# Antibody Fv variants against a Terrabacteria nucleotidyltransferase domain protein

The target was a nucleotidyltransferase domain protein from the Terrabacteria group: MNPSLDLAALRAMLEDFFAGLPVQVYLFGSAARGALRRGSDLDVGVLPQAPLPVGLLSQLRERLEESNLLFRVDLVDLSQAPPELVQRVQTEGVRWIG

The starting Fv had a heavy chain (HC) and a light chain (LC), each numbered sequentially: VH: QVQLQESGPGLVKPSETLSLTCTVSGFSVSDYSWHWVRQAPGKGLEWLGVIFDDGETTYNTPFTSRLTISVDTSKNQFSLKLSSVTAADTAVYYCAREVLAILDHWGQGTLVTVSS VL: EIVLTQSPDFQSVTPKEKVTITCRASQSVMFIVHWYQQKPDQSPKLLIKHADSLNSGIPSRFSGSGSGTDFTLTINSLEAEDAATYYCQQGTDIPSTFGQGTKLEIK

Predicted starting complex, target first:
Amino acid sequence: MNPSLDLAALRAMLEDFFAGLPVQVYLFGSAARGALRRGSDLDVGVLPQAPLPVGLLSQLRERLEESNLLFRVDLVDLSQAPPELVQRVQTEGVRWIG
Amino acid sequence: QVQLQESGPGLVKPSETLSLTCTVSGFSVSDYSWHWVRQAPGKGLEWLGVIFDDGETTYNTPFTSRLTISVDTSKNQFSLKLSSVTAADTAVYYCAREVLAILDHWGQGTLVTVSS
Amino acid sequence: EIVLTQSPDFQSVTPKEKVTITCRASQSVMFIVHWYQQKPDQSPKLLIKHADSLNSGIPSRFSGSGSGTDFTLTINSLEAEDAATYYCQQGTDIPSTFGQGTKLEIK
Repeated sequence: MNPSLDLAALRAMLEDFFAGLPVQVYLFGSAARGALRRGSDLDVGVLPQAPLPVGLLSQLRERLEESNLLFRVDLVDLSQAPPELVQRVQTEGVRWIG
Repeated sequence: QVQLQESGPGLVKPSETLSLTCTVSGFSVSDYSWHWVRQAPGKGLEWLGVIFDDGETTYNTPFTSRLTISVDTSKNQFSLKLSSVTAADTAVYYCAREVLAILDHWGQGTLVTVSS
Repeated sequence: EIVLTQSPDFQSVTPKEKVTITCRASQSVMFIVHWYQQKPDQSPKLLIKHADSLNSGIPSRFSGSGSGTDFTLTINSLEAEDAATYYCQQGTDIPSTFGQGTKLEIK
């Protein structure tokens, strides 16, 4: 099994979706290879640097649900997350965009 | 803070089993995947194997018959056993945590010498 | 098994210079390449993850780039403390593999 193909597809989709928008996007959450198995949750944090269009994150969730990724993406709006989580994401996660 | 510390005998006789333990603090050993990597004196890094959070293991090809990686959740530890060692197994052994296919935290390493 | 080949094996450099180290994979590893710094008698220290993401606490003079088979670690204005051996690693396939290392020394 090679989860890196699905990670590459996810990264490309996120880069396209957020193109030109003032956001930081982080990959974080469970470190185990199990998080990359089919049906596992993979956490994606979005940290807006300025107000985003209304409904944008809902559109992203819908697009992710329609994807054939090996894993499920759990989308987190970091602007509304506890400060401890935001700090942990910024120090332990991987920033893909921004 | 996640901290990893290797422990075990620094000297092992040829043909015996090398046994090391990695003690994990700051996080539960059952929540992550854990790797062993070694480095022979003056040489580069060699990946040995991984134990995943579901208990599955995978070993580098040269070691499949000799290597066992296991977890002890009650002590928050994982371990390495390498059987039938020779002088070629002399190395610094590192344990490491995996996050998102990344080895983000490493132990300090422990030198194991295989000698009569 | 995916072979990672680093270049150069060794480089003697002057402080403040820009240093570039390359890592070439024998087959595509997408972007799952990491860079580590190792000083004598120390464990490897993660610098760059997923090709271009700077690890927390690493100085901004370090950067990474690349995808597929060709990856680069760049040090923009070398400091004396950057003298070390640098390794790339691929996390795409099992067995995971490391490059052979690049040793940087200060002139």

All structures and effects on binding described here were computed, and however reasonable they look, none was measured.

1. LC F31I was predicted to impair binding severely relative to the starting design, which served as the first template. LC Phe31, in CDR-L1, had rested against the target's helical Leu7, Ala8 and Arg11 and its strand residue Trp96. With isoleucine the Fv could not be placed reliably, suggesting that a smaller, branched side chain could not span this patch.

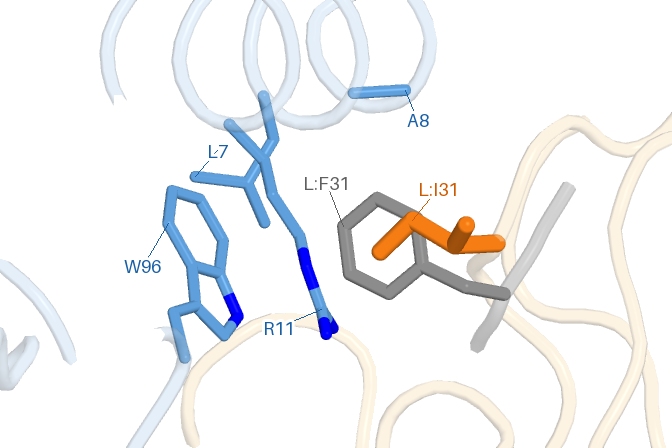
LC F31I beside target Leu7, Ala8, Arg11 and Trp96, with the old side chain gray, the new one orange and target residues blue. These views use one predicted model apiece and draw its polar contacts as dashes; only those that persist from model to model count as bonds in the text.

2. With HC F52H and LC F31M together, predicted affinity fell sharply. The mutant gave up two phenyl rings, that of HC Phe52 against target Arg33 and that of LC Phe31 against the helix and strand. No dependable model of the complex emerged, and the loss could not be apportioned between the replacements.

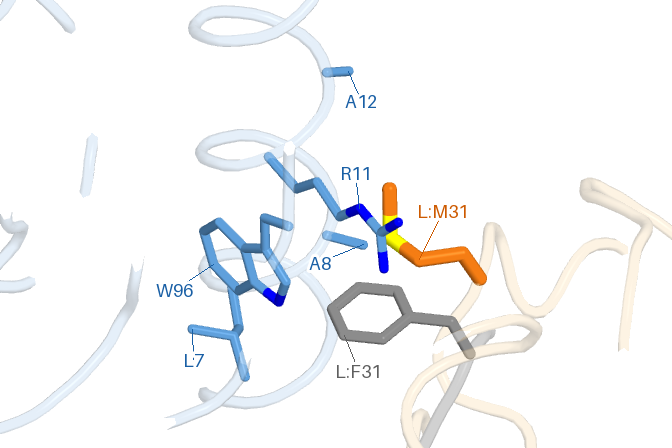
LC F31M with target Leu7, Ala8, Arg11, Ala12 and Trp96.

3. HC Y32R combined with LC F31L came out far behind in the prediction. HC Tyr32 had only grazed target Ala32 and Arg88, so the missing LC Phe31 ring seemed the likelier cause. The binding mode was uncertain, however, and harm from the new arginine could not be excluded.

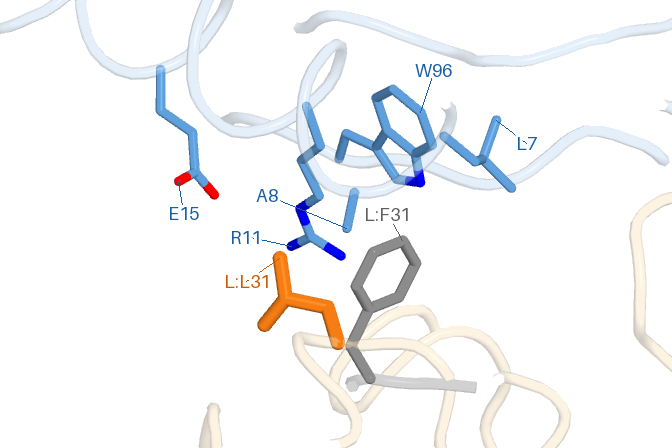
LC F31L with target Leu7, Ala8, Arg11, Glu15 and Trp96.

4. LC N55D left predicted affinity about where it was, and the template stood. The CDR-L2 asparagine had merely brushed target Thr91, and the aspartate found no lasting partner, as might be expected at the rim of an interface. Elsewhere, LC Thr92 lost its contact with target Ser4 at no evident cost.

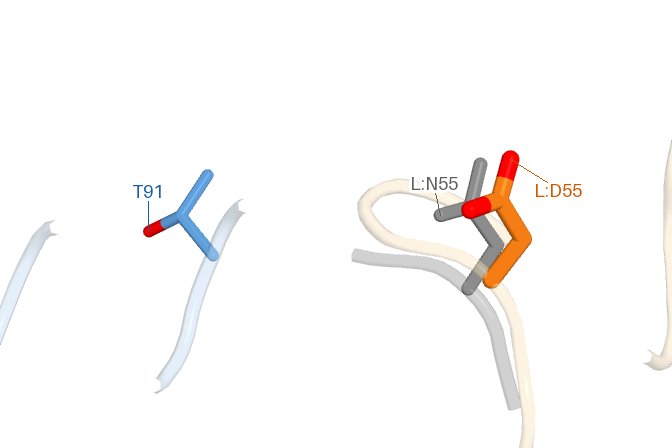
LC N55D near target Thr91.

5. LC S53M was expected to reduce affinity. LC Ser53 had formed a hydrogen bond to the backbone of target Arg95, whereas methionine simply lay against target Val94 and Arg95. Along this strand, added nonpolar contact apparently did not repay the loss of a polar partner for the main chain.

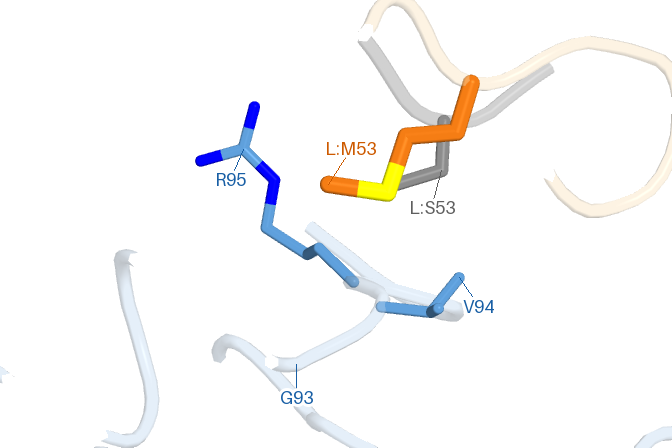
LC S53M alongside target Gly93, Val94 and Arg95.

6. LC T92F was predicted to improve binding and became the template. Threonine at this CDR-L3 position had touched only target Ser4. Phenylalanine covered both Ser4 and Leu5, and its backbone hydrogen-bonded to target Asn2 and Ser4. New hydrogen bonds also joined the main chain of HC Leu100 to that of target Ala31, and the LC Gly91 backbone to target Arg33, although LC Met30 lost touch with target Ser4. The larger hydrophobic face probably seated the loop better at the start of the helix.

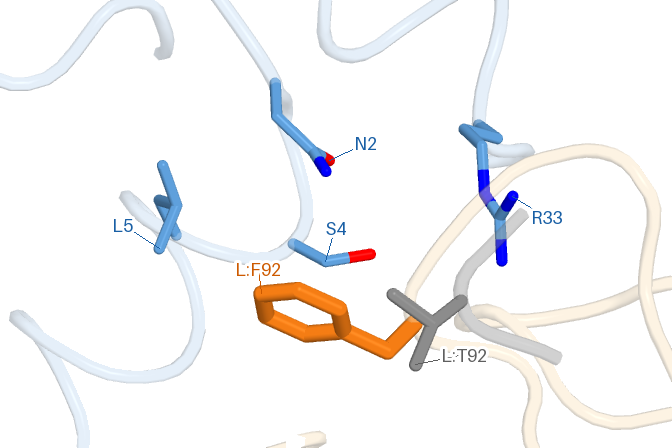
LC T92F with target Asn2, Ser4, Leu5 and Arg33.

7. On introducing LC H50Y, predicted affinity decreased greatly. LC His50 had lain against target Val94 and Trp96, with a hydrogen bond to Trp96 and another from its backbone to target Arg11. The mutant gave no trustworthy arrangement on the target. Tyrosine may have been too large, and its hydroxyl would lie well beyond the position of an imidazole nitrogen.

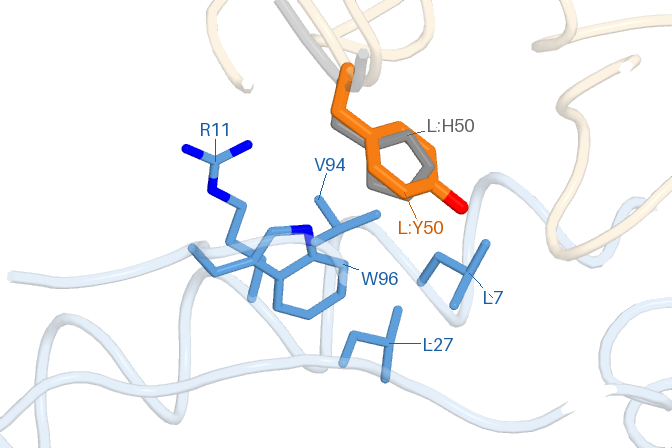
LC H50Y among target Leu7, Arg11, Leu27, Val94 and Trp96.

8. The HC E56W mutant came out behind the template in the prediction. The CDR-H2 glutamate had formed a salt bridge with target Arg37, while tryptophan made no persistent contact. A useful charge seemed to have been traded for bulk that this basic surface could not use.

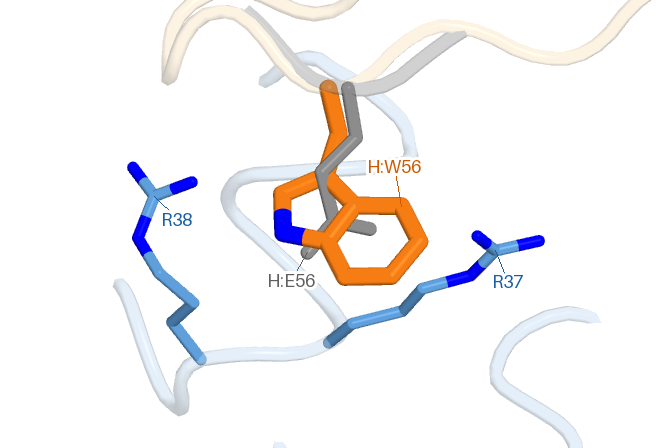
HC E56W near target Arg37 and Arg38.

9. With LC S56D, predicted affinity fell. Serine and aspartate both sat against target Thr91, so the contacts offered no explanation. One possibility was the cost of partly shielding a carboxylate from water without giving it a countercharge.

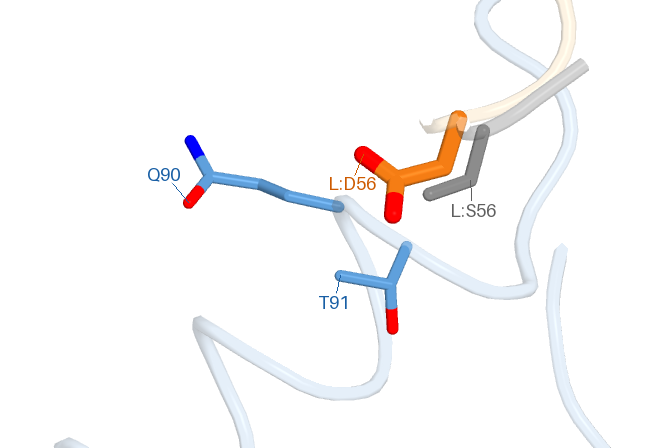
LC S56D beside target Gln90 and Thr91.

10. LC H50F was expected to reduce affinity drastically. Phenylalanine kept a ring but could not reproduce the histidine's hydrogen bond to target Trp96, and the complex was again poorly defined. Taken with the tyrosine mutant, this implied that the site needed the compactness or the polar nitrogens of imidazole, and that aromaticity alone was insufficient.

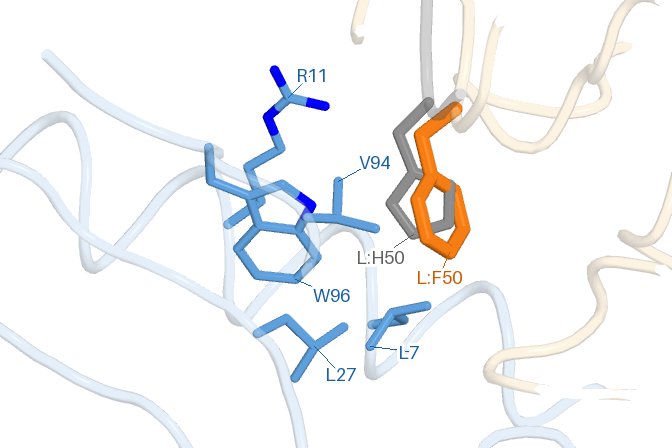
LC H50F among target Leu7, Arg11, Leu27, Val94 and Trp96.

11. LC F31I, now made on the template carrying LC Phe92, was again predicted to impair binding severely. The original ring had still contacted target Leu7, Ala8, Arg11 and Trp96, and without it no convincing placement was found. The added CDR-L3 contacts on the same helix evidently could not compensate.

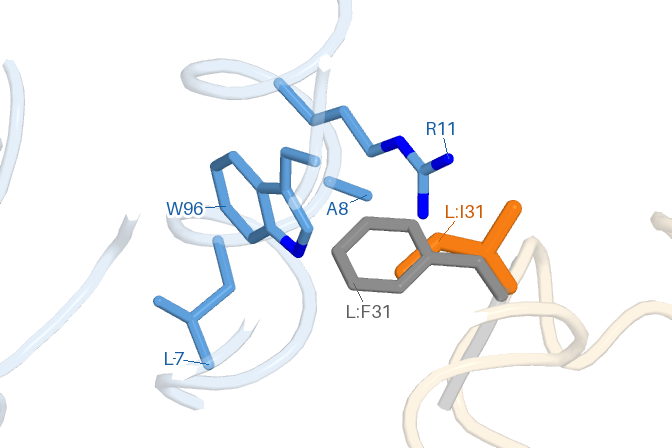
LC F31I with target Leu7, Ala8, Arg11 and Trp96.

12. HC Y32A came out about level in the prediction and was not retained. Tyrosine had leaned on target Ser30, whereas alanine scarcely reached target Ala32. Meanwhile HC Val99 picked up target Ser30, HC Asp53 met target Gly34, and HC Glu98 exchanged a hydrogen bond to the target Arg33 backbone for packing against that residue. These adjustments may have made up for the ring.

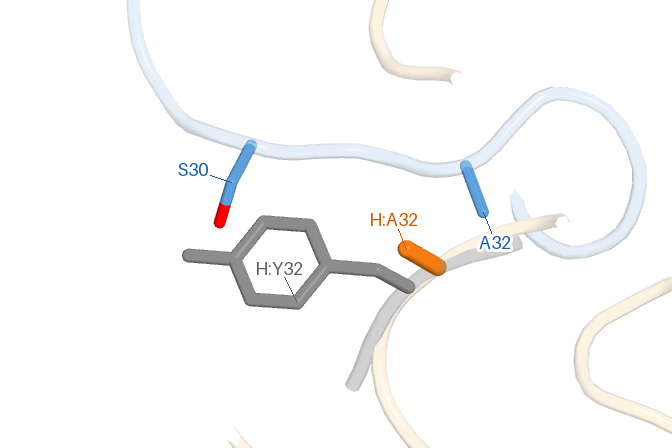
HC Y32A near target Ser30 and Ala32.

13. For LC S56R, predicted affinity decreased. Arginine preserved the contact with target Thr91, but HC Glu98 lost its hydrogen bond to the target Arg33 backbone, with no obvious link to the replacement. Since both charges had fared worse here as single replacements, a small neutral residue appeared to suit the position.

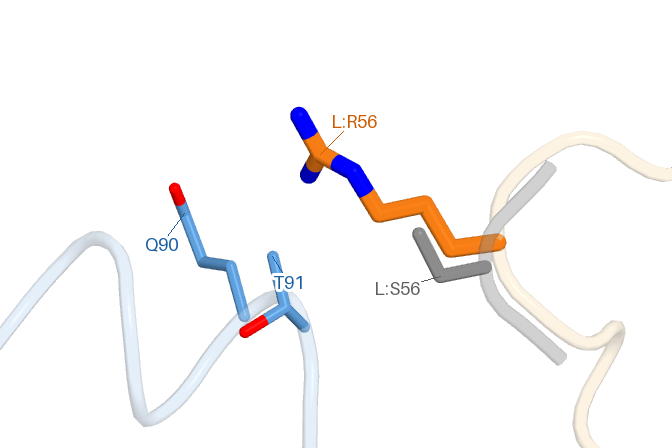
LC S56R beside target Gln90 and Thr91.

14. LC M30F together with LC I94D was expected to enhance affinity greatly, and both entered the template. LC Met30 had contacted only target Ala8, while phenylalanine reached Leu5 as well. LC Ile94 had hardly met target Arg33, while aspartate formed a salt bridge with it. HC Asp53, HC Glu98 and LC Ile32 gained packing against target Ala32, Arg33 and Ser4, respectively, although hydrogen bonds from HC Glu98, HC Leu100 and LC Gly91 were lost. A ring on a hydrophobic helix face and an acid beside an arginine both made chemical sense, but neither was tested alone.

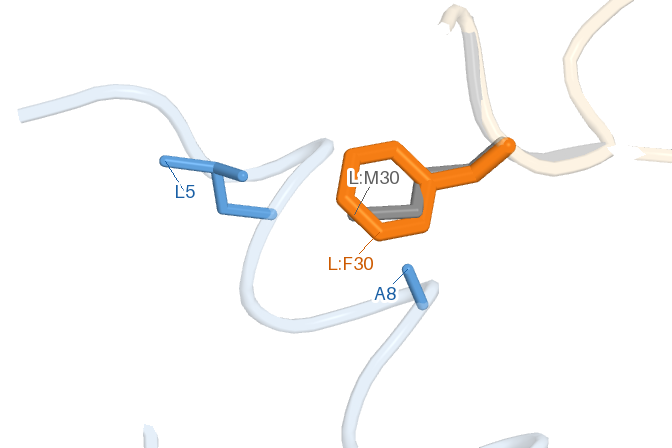
LC M30F with target Leu5 and Ala8.

15. Pairing LC D52N with LC S56D made no appreciable difference to predicted affinity, so the template was kept. The LC Asp52 salt bridge to target Arg11 became a hydrogen bond, LC residue 56 stayed against target Thr91, and HC Asp53 lost its hydrogen bond to the target Ala35 backbone. The contacts did not reveal why LC S56D, unfavorable alone on the earlier template, was tolerated here.

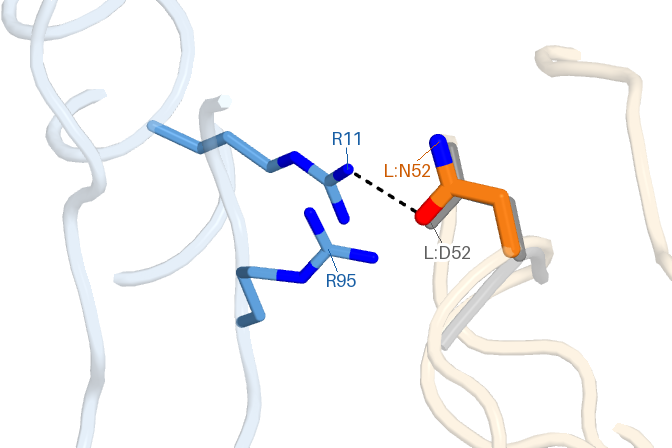
LC D52N near target Arg11 and Arg95.

16. With LC I32N and LC S53I, predicted affinity fell steeply. LC Ile32 had rested on target Ser4, and LC Ser53 had hydrogen-bonded to the target Arg95 backbone. The mutant could not be positioned with any certainty. Loss of the serine hydroxyl would fit the LC S53M result, but making LC residue 32 polar could have mattered as much.

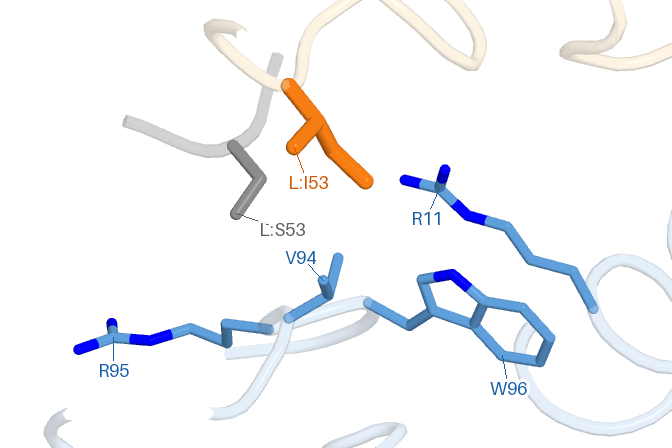
LC S53I with target Arg11, Val94, Arg95 and Trp96.

17. With HC A101L, predicted affinity rose, and the replacement was kept. Alanine in CDR-H3 had only skimmed target Arg33, whereas leucine fitted against target Ser4, Leu7 and Arg33, probably filling space between the two helical segments. HC Asp53 also gained packing on target Gly34 and a hydrogen bond to its backbone, and HC Asp54 traded contact with target Arg38 for a salt bridge to Arg37.

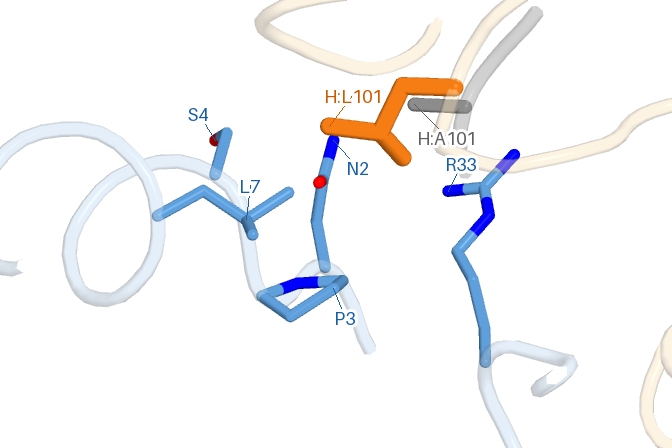
HC A101L among target Asn2, Pro3, Ser4, Leu7 and Arg33.

The best design of the series carried HC A101L with LC M30F, T92F and I94D, and came out far ahead of the start in the prediction, with a confidently modelled interface: VH: QVQLQESGPGLVKPSETLSLTCTVSGFSVSDYSWHWVRQAPGKGLEWLGVIFDDGETTYNTPFTSRLTISVDTSKNQFSLKLSSVTAADTAVYYCAREVLLILDHWGQGTLVTVSS VL: EIVLTQSPDFQSVTPKEKVTITCRASQSVFFIVHWYQQKPDQSPKLLIKHADSLNSGIPSRFSGSGSGTDFTLTINSLEAEDAATYYCQQGFDDPSTFGQGTKLEIK

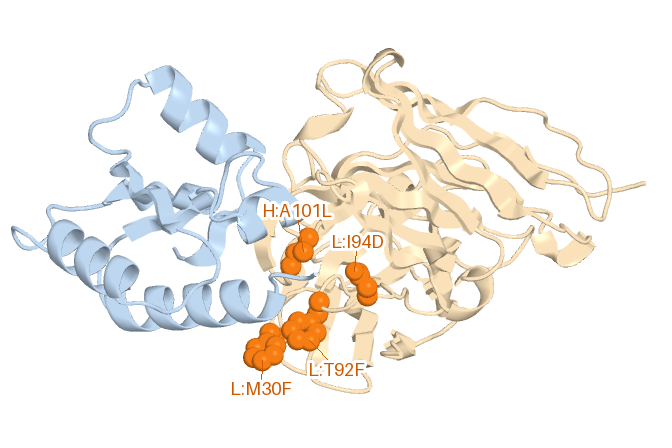
The final complex, with the target pale blue, the binder pale orange and side chains that differ from the start as orange spheres.

Overall, the predictions favored generous hydrophobic coverage of the target's N-terminal helix: phenylalanine at LC 31 and 92, probably also at LC 30, and leucine at HC 101. Along the target stretch from Gly93 to Trp96 they favored precise hydrogen bonding, from LC His50 and Ser53, accompanied by LC Lys49. The target's arginines were met by acids, with HC Glu98 and LC Asp94 at Arg33, HC Asp54 and Glu56 at Arg37, and HC Asp53 at Arg38. LC Asp52 paired with target Arg11, though asparagine was tolerated there in a double mutant.

By the same predictions, the replacements to avoid were aliphatic residues at LC 31, larger rings at LC 50, hydrophobic residues at LC 53, tryptophan in place of the acid at HC 56 and, less consistently, a charge at LC 56. HC Y32A and LC N55D had little effect, suggesting that those positions carried less of the interface.